# Editing an antibody against a J domain-containing protein

The target was a J domain-containing protein from Bilateria: MERAQRLSKASTRRDYFKILGLTRGANKKDVLKAYRKLAAEYHPDRFTSEAEKREAEKKFIDITAAKEVLTDQGTSKMANI

The starting antibody Fv, numbered sequentially along each chain: VH: QVQLLESGAVLARPGTSVKISCKASGFNILLFIMHWVKQRPGQGLEWIGGNDIRKRTIMYDPKFQGRVTITADTSTSTVFMELSSLRSEDTAVYYCAREYTAYFDYWGQGTLVTVSS VL: DIQMTQSPSSLSASVGDRVTITCKASQDILDLLSWYQQKPEKAPKSLIYYASKLSDGVPSRFSGSGSGTDYTLTISSLQPEDFATYYCLQAYSSLATFGGGTKVEIK

A model of the two together, with the target as the first chain:
Amino acid sequence: MERAQRLSKASTRRDYFKILGLTRGANKKDVLKAYRKLAAEYHPDRFTSEAEKREAEKKFIDITAAKEVLTDQGTSKMANI
Amino acid sequence: QVQLLESGAVLARPGTSVKISCKASGFNILLFIMHWVKQRPGQGLEWIGGNDIRKRTIMYDPKFQGRVTITADTSTSTVFMELSSLRSEDTAVYYCAREYTAYFDYWGQGTLVTVSS
Amino acid sequence: DIQMTQSPSSLSASVGDRVTITCKASQDILDLLSWYQQKPEKAPKSLIYYASKLSDGVPSRFSGSGSGTDYTLTISSLQPEDFATYYCLQAYSSLATFGGGTKVEIK
Repeated sequence: MERAQRLSKASTRRDYFKILGLTRGANKKDVLKAYRKLAAEYHPDRFTSEAEKREAEKKFIDITAAKEVLTDQGTSKMANI
Repeated sequence: QVQLLESGAVLARPGTSVKISCKASGFNILLFIMHWVKQRPGQGLEWIGGNDIRKRTIMYDPKFQGRVTITADTSTSTVFMELSSLRSEDTAVYYCAREYTAYFDYWGQGTLVTVSS
Repeated sequence: DIQMTQSPSSLSASVGDRVTITCKASQDILDLLSWYQQKPEKAPKSLIYYASKLSDGVPSRFSGSGSGTDYTLTISSLQPEDFATYYCLQAYSSLATFGGGTKVEIK
């Protein structure tokens, strides 16, 4: 449920780049760099509180979906549409 | 507290199948990709396949396609690898590993599979 | 699929020596290269990720460098406990690939 809702919300072009803190037109290298920085910040192992861990997991799901659409799926063209 | 605990050593006959388990604790397997790695005695590490459980996507090295089945049970936080039609070159240690963002940060202890000829 | 060429396949060195191990990828992997140490009868241990970042608890004598297709692991002053086999891994692709390994023997 939560994951599917996050992926659906993140499917809009502006939401993907915004989730990573990037402008539209950022290249694959920039997307991966932003993703790695955010992934380090929200690494689930960094949190001990269950509430904080769950929030970090939700954020990680969002940034991962954005990275996947903008890089490995070859979807940068689709994201610009 | 992250731990990957693999099932015990297996002695198998040629032509049979083996199914190895890897129980994950201390993390949510839906946030990671779980991999299987083969190592024959005295030889290097060989990637078998990876399971992105969240995306329900499984990738296999072509060398193993058709003989290996990778599965997961999210209710028990356990991943599995089944290798069929066993032969002598399948004698190896099999590792499960957790990938976080393009690197393997935790490994199981390894499962020795011995195929008697 | 992305091929990883690791060299040398083995080397012998003395305690205190500077050791370098290289991996070359068949295409740009955007720094998504990691290094592992494996001692006999043990699981591999993460040393370096993202080409140059030290994993937790790894001594500072280990360093990683490189970009694009060419990557290097350096041990600045080899210690007796560094006798092991070292592997690079690319996981930029969903089809991950290990290098062939480098066995480091201490004289």

Every structure and binding effect here was computed, and none was measured.

## 1. Heavy-chain R98→K and T101→I

With heavy-chain R98→K and T101→I, predicted binding was weaker than in the starting design. R98 had formed a salt bridge with target D45, and T101 had rested against target Y35 and F60. The variant could not be placed reliably, and either edit might have been responsible.

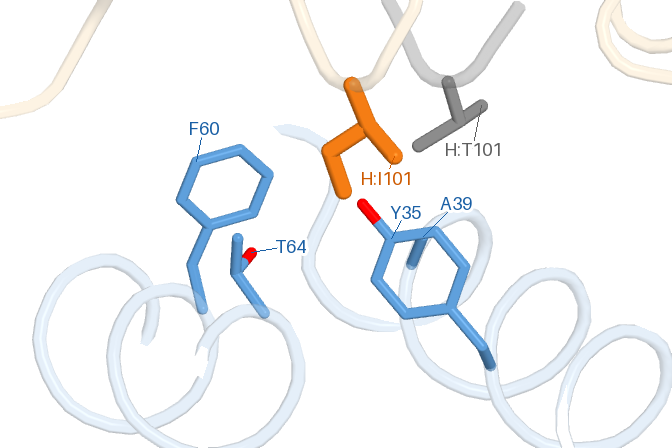
Heavy-chain T101→I near target Y35 and F60, with the old side chain gray, the new one orange and the target blue. These views use one predicted model apiece and draw its polar contacts as dashes; the discussion ignores those that don't recur across predictions.

## 2. Heavy-chain R54→Y

For heavy-chain R54→Y, the predicted consequence was a loss of binding. The arginine had paired with target E68, and without it no dependable pose emerged. A neutral ring presumably could not replace that charge attraction.

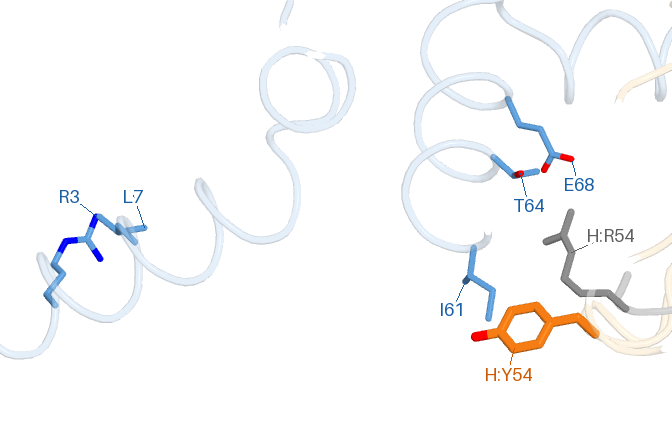
Heavy-chain R54→Y near target I61, T64 and E68.

## 3. Heavy-chain Y100→I

After heavy-chain Y100→I, computed affinity fell. The tyrosine had lain against target A39, H43, P44 and F60, hydrogen-bonding to the A39 backbone. The variant's placement was uncertain, but isoleucine was probably too small to cover that patch.

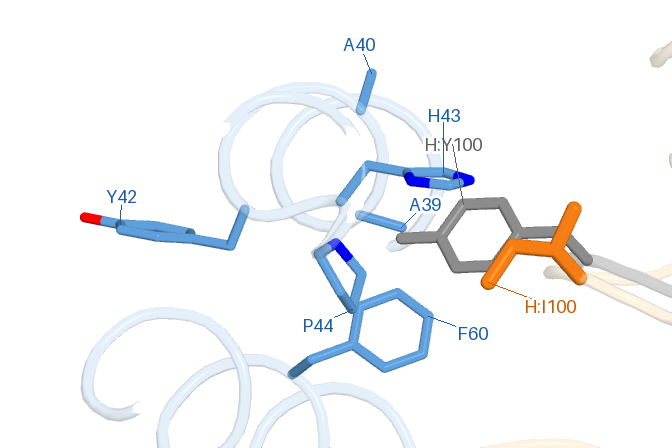
Heavy-chain Y100→I beside target A39, H43, P44 and F60.

## 4. Heavy-chain R54→D and light-chain Y50→E

Heavy-chain R54→D with light-chain Y50→E was a predicted loss for binding. The first edit traded a partner for target E68 for a potentially repelling charge, and the second removed a ring from target R36. With no trustworthy pose, neither explanation could be checked.

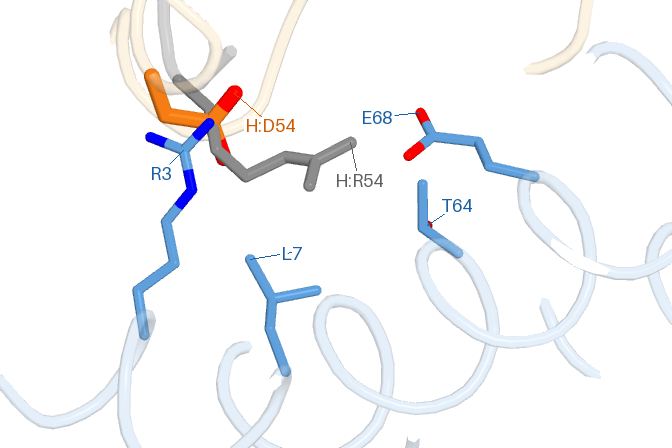
Heavy-chain R54→D near target E68, with the variant laid onto the earlier pose.

## 5. Heavy-chain Y100→W

The heavy-chain Y100→W variant was predicted to bind better and became the running best. Tryptophan still touched target A39, H43, P44 and F60 but gave up the hydrogen bond. The pose shifted: heavy-chain F32 reached target H43, heavy-chain L31 left target F60, and heavy-chain R54 lost its bridge to target E68. The broader ring apparently outweighed those losses.

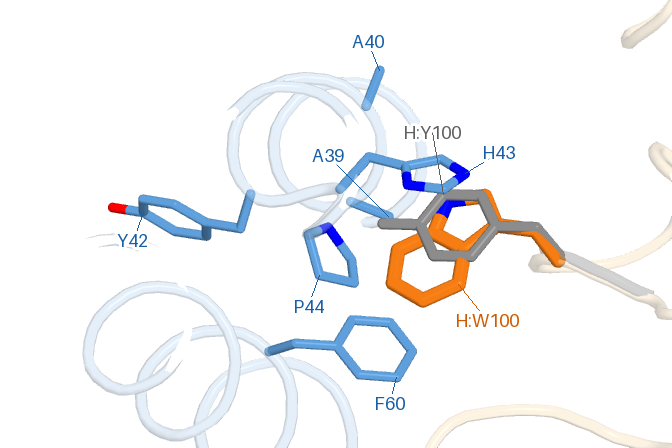
Heavy-chain Y100→W beside target A39, H43, P44 and F60.

## 6. Light-chain D31→K and Y50→F

With light-chain D31→K and Y50→F, modelled binding was far weaker than in the running best. D31 had only grazed target R36, while Y50 had leaned on it. No reliable pose remained. Lysine may have repelled the arginine, though the missing hydroxyl could also have mattered.

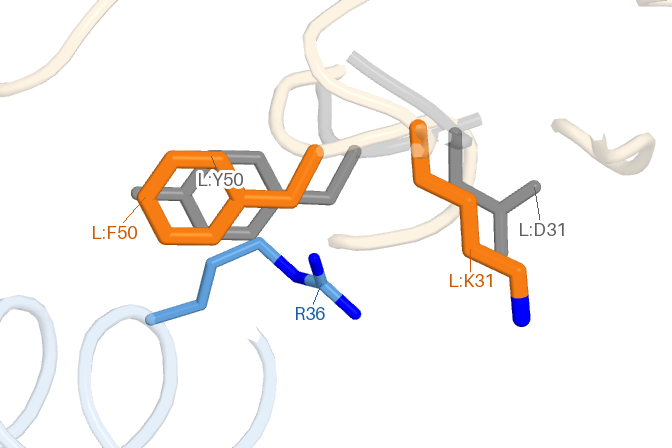
Light-chain D31→K and Y50→F around target R36.

## 7. Light-chain L30→I

Light-chain L30→I made little difference to predicted binding, and the running best stayed. The backbone hydrogen bond to target R36 survived, and isoleucine added a contact with target K29, seemingly too modest to matter.

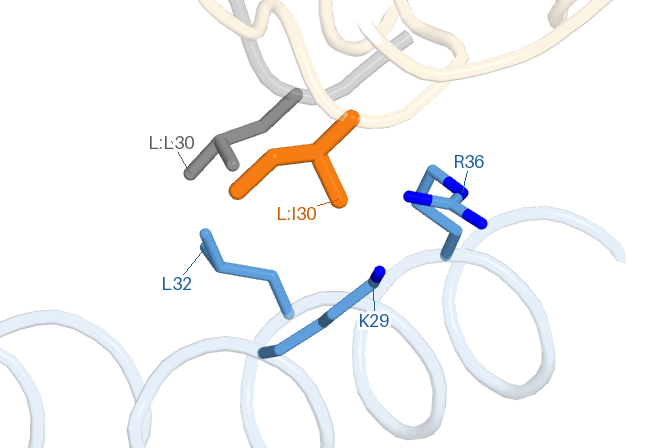
Light-chain L30→I near target K29, L32 and R36.

## 8. Heavy-chain T57→K and W100→Y

After heavy-chain T57→K and W100→Y, expected affinity decreased. Position 57 made no lasting contact either way. Tyrosine recovered its hydrogen bond to target A39, and heavy-chain L31 returned to target F60. As in trial 5, ring size seemed to count for more than those contacts.

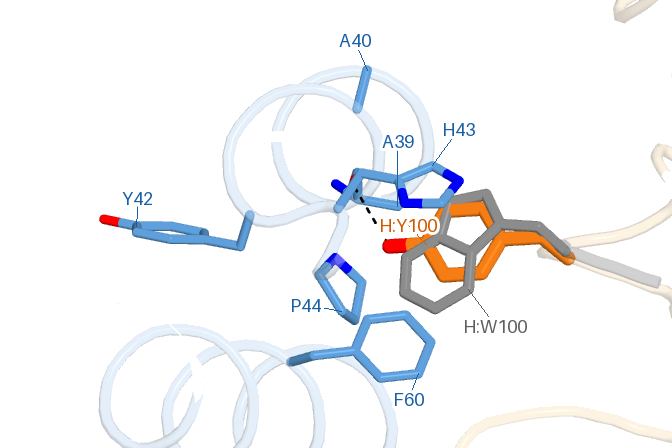
Heavy-chain W100→Y beside target A39, H43, P44 and F60.

## 9. Heavy-chain L31→V and light-chain L30→W

Heavy-chain L31→V with light-chain L30→W was a large predicted gain, and both were carried forward. Valine kept target E57 but exchanged target P44 and I61 for F60. Tryptophan retained the backbone bond to target R36 and spread over target K28, K29 and L32, plausibly because lysine's long carbon chain suits a flat ring.

Elsewhere, heavy-chain N28 and R54 met target E57 and I61 respectively, and light-chain Y92 gained a backbone hydrogen bond with target Q73. Neither edit could claim the gain alone.

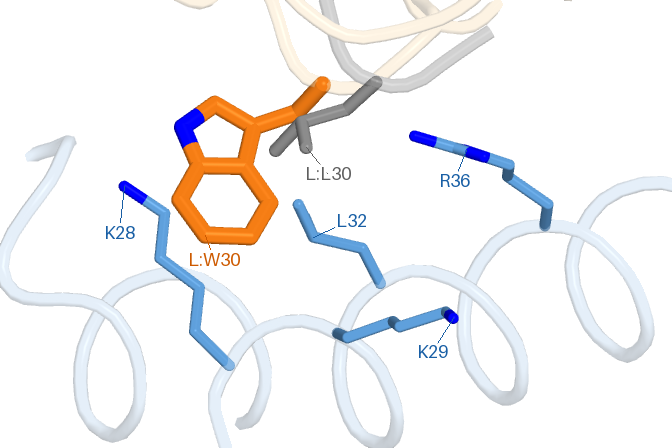
Light-chain L30→W near target K28, K29, L32 and R36.

## 10. Heavy-chain I33→P and light-chain L32→D

The variant with heavy-chain I33→P and light-chain L32→D was computed to bind better and became the running best. Where leucine had merely brushed target R36, aspartate formed a salt bridge. That offered one explanation, but proline, though no more in contact than isoleucine, might have helped by stiffening its loop.

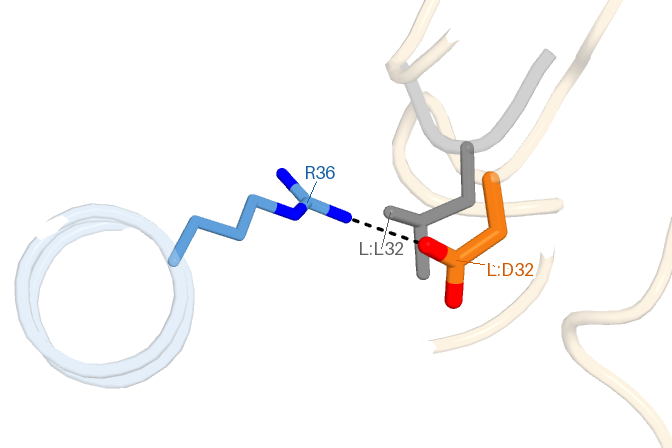
Light-chain L32→D beside target R36.

## 11. Heavy-chain V31→I and light-chain D32→Q

With heavy-chain V31→I and light-chain D32→Q, predicted binding was about as strong as in the running best, which stayed. Isoleucine added target I61 to E57 and F60, while glutamine touched target R36 without a salt bridge. Either the effects cancelled or neither mattered much.

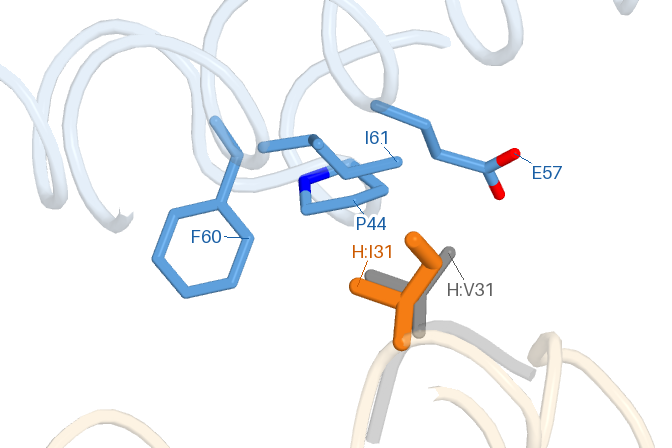
Heavy-chain V31→I near target E57, F60 and I61.

## 12. Heavy-chain F32→H and light-chain W30→D

For heavy-chain F32→H with light-chain W30→D, the predicted consequence was a large loss. F32 had covered target H43 and P44, and W30 target K28, K29 and L32. The complex could not be modelled with confidence, perhaps because both patches lost nonpolar cover together.

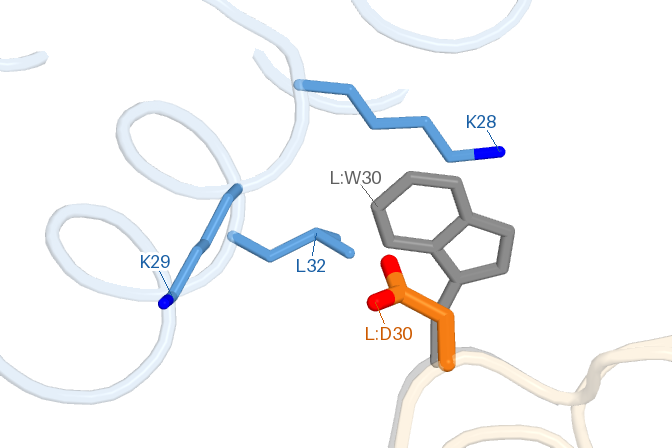
Light-chain W30→D near target K28, K29 and L32, with the variant laid onto the earlier pose.

## 13. Heavy-chain N28→W and light-chain Y50→G

After heavy-chain N28→W and light-chain Y50→G, modelled affinity dropped. Tryptophan still touched target E57 but lacked asparagine's hydrogen bond to it, and glycine lost hold of target R36. Either loss could have been the cause.

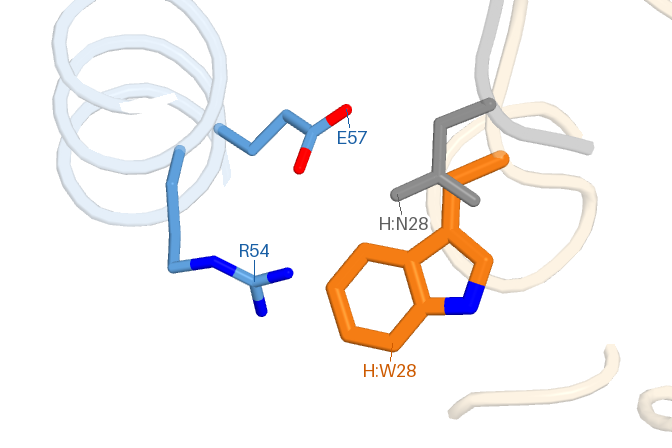
Heavy-chain N28→W near target R54 and E57.

## 14. Heavy-chain V31→T and R98→T

Heavy-chain V31→T with R98→T was a large predicted loss for binding, with no dependable pose. One edit put a hydroxyl where valine had met target E57 and F60. The other removed the charge that had paired with target D45, and both may have contributed.

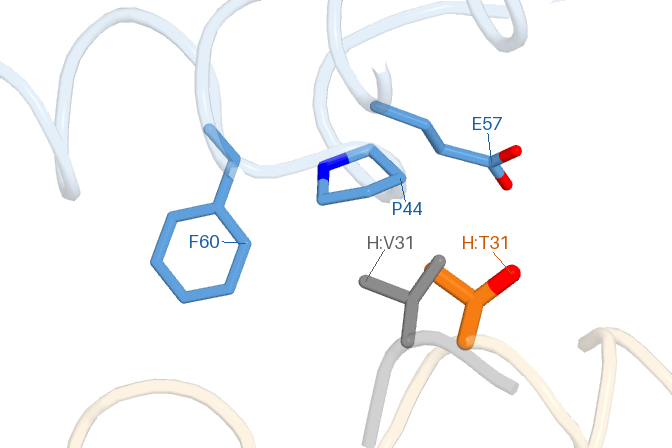
Heavy-chain V31→T near target E57 and F60, with the variant laid onto the earlier pose.

## 15. Heavy-chain R54→F and light-chain Y50→D

The variant with heavy-chain R54→F and light-chain Y50→D was expected to bind far worse. Arginine had touched target I61, whereas phenylalanine lay against target A65, E68 and V69. Aspartate kept contact with target R36 and added a salt bridge, but heavy-chain K55 lost its own to target E68. These exchanges did not fully explain so large a drop.

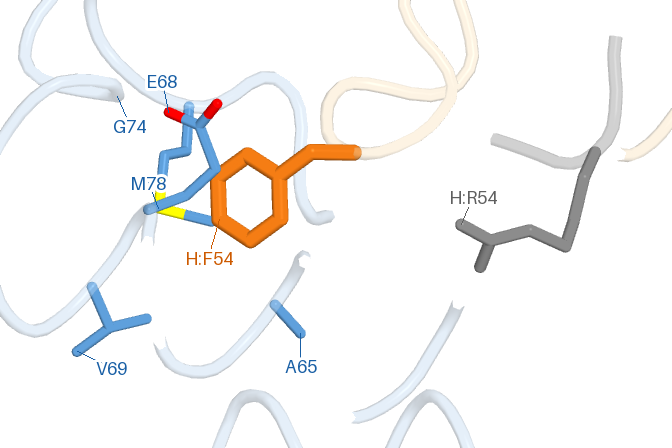
Heavy-chain R54→F near target A65, E68 and V69, with the old binder laid onto the new pose.

## 16. Heavy-chain R98→N

In the heavy-chain R98→N variant, predicted binding was far weaker than in the running best. Short, neutral asparagine lost the bridge to target D45, and the pose shifted. Heavy-chain F32 left target H43, heavy-chain R54 left target I61, and light-chain W30 left target K29. The arginine had apparently anchored the wider interface.

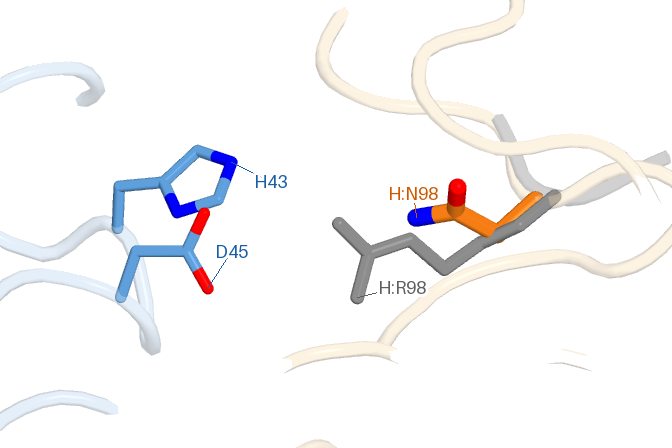
Heavy-chain R98→N near target H43 and D45.

## 17. Heavy-chain W100→Y and light-chain W30→D

For heavy-chain W100→Y with light-chain W30→D, the computed consequence was weaker binding. Tyrosine regained its hydrogen bond to target A39. Aspartate formed a salt bridge with target K28 and kept target L32 and R36, but lost K29. The new polar bonds seemingly could not replace the large rings.

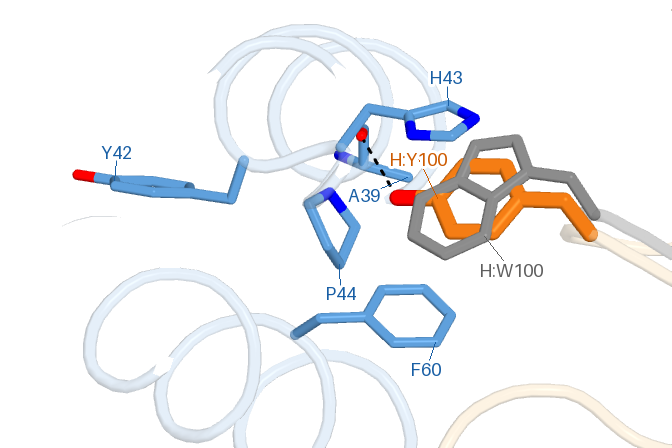
Heavy-chain W100→Y beside target A39, H43, P44 and F60.

## What this target wants

The best design came from trial 10, carrying heavy-chain L31→V, I33→P and Y100→W with light-chain L30→W and L32→D. It had a confidently modelled interface and was predicted to bind far better than the start.

Its sequence: VH: QVQLLESGAVLARPGTSVKISCKASGFNILVFPMHWVKQRPGQGLEWIGGNDIRKRTIMYDPKFQGRVTITADTSTSTVFMELSSLRSEDTAVYYCAREWTAYFDYWGQGTLVTVSS VL: DIQMTQSPSSLSASVGDRVTITCKASQDIWDDLSWYQQKPEKAPKSLIYYASKLSDGVPSRFSGSGSGTDYTLTISSLQPEDFATYYCLQAYSSLATFGGGTKVEIK

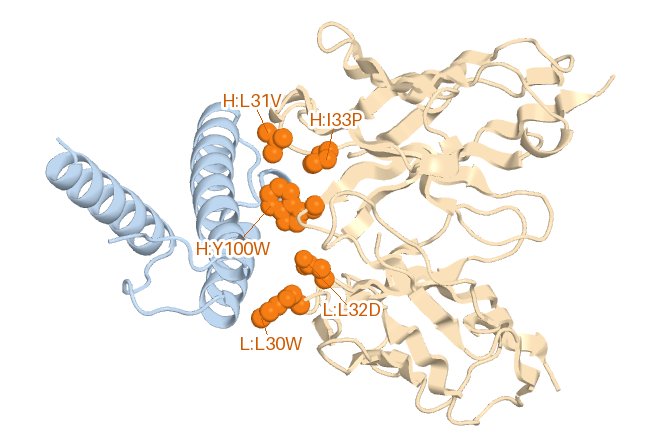
The final complex, with the target pale blue, the binder pale orange and the changed side chains as orange spheres.

The predictions favored a large aromatic ring at heavy-chain 100, over target A39, H43, P44 and F60: tryptophan beat tyrosine, which beat isoleucine. They also favored heavy-chain R98 opposite target D45, where even the variant with lysine fared worse, albeit alongside another edit.

With less certainty, since the edits came in pairs, they favored light-chain W30 over target K28, K29 and L32, and heavy-chain F32 against target H43 and P44. Heavy-chain 31 suited valine or isoleucine near target F60. Target R36 suited light-chain Y50, with aspartate or glutamine at light-chain 32. Heavy-chain N28 and K55 supplied polar partners for target E57 and E68, though neither was tested alone.

The predictions argued against replacing heavy-chain R54 or R98, and against trading interface rings for smaller polar side chains, even when that bought a hydrogen bond or salt bridge.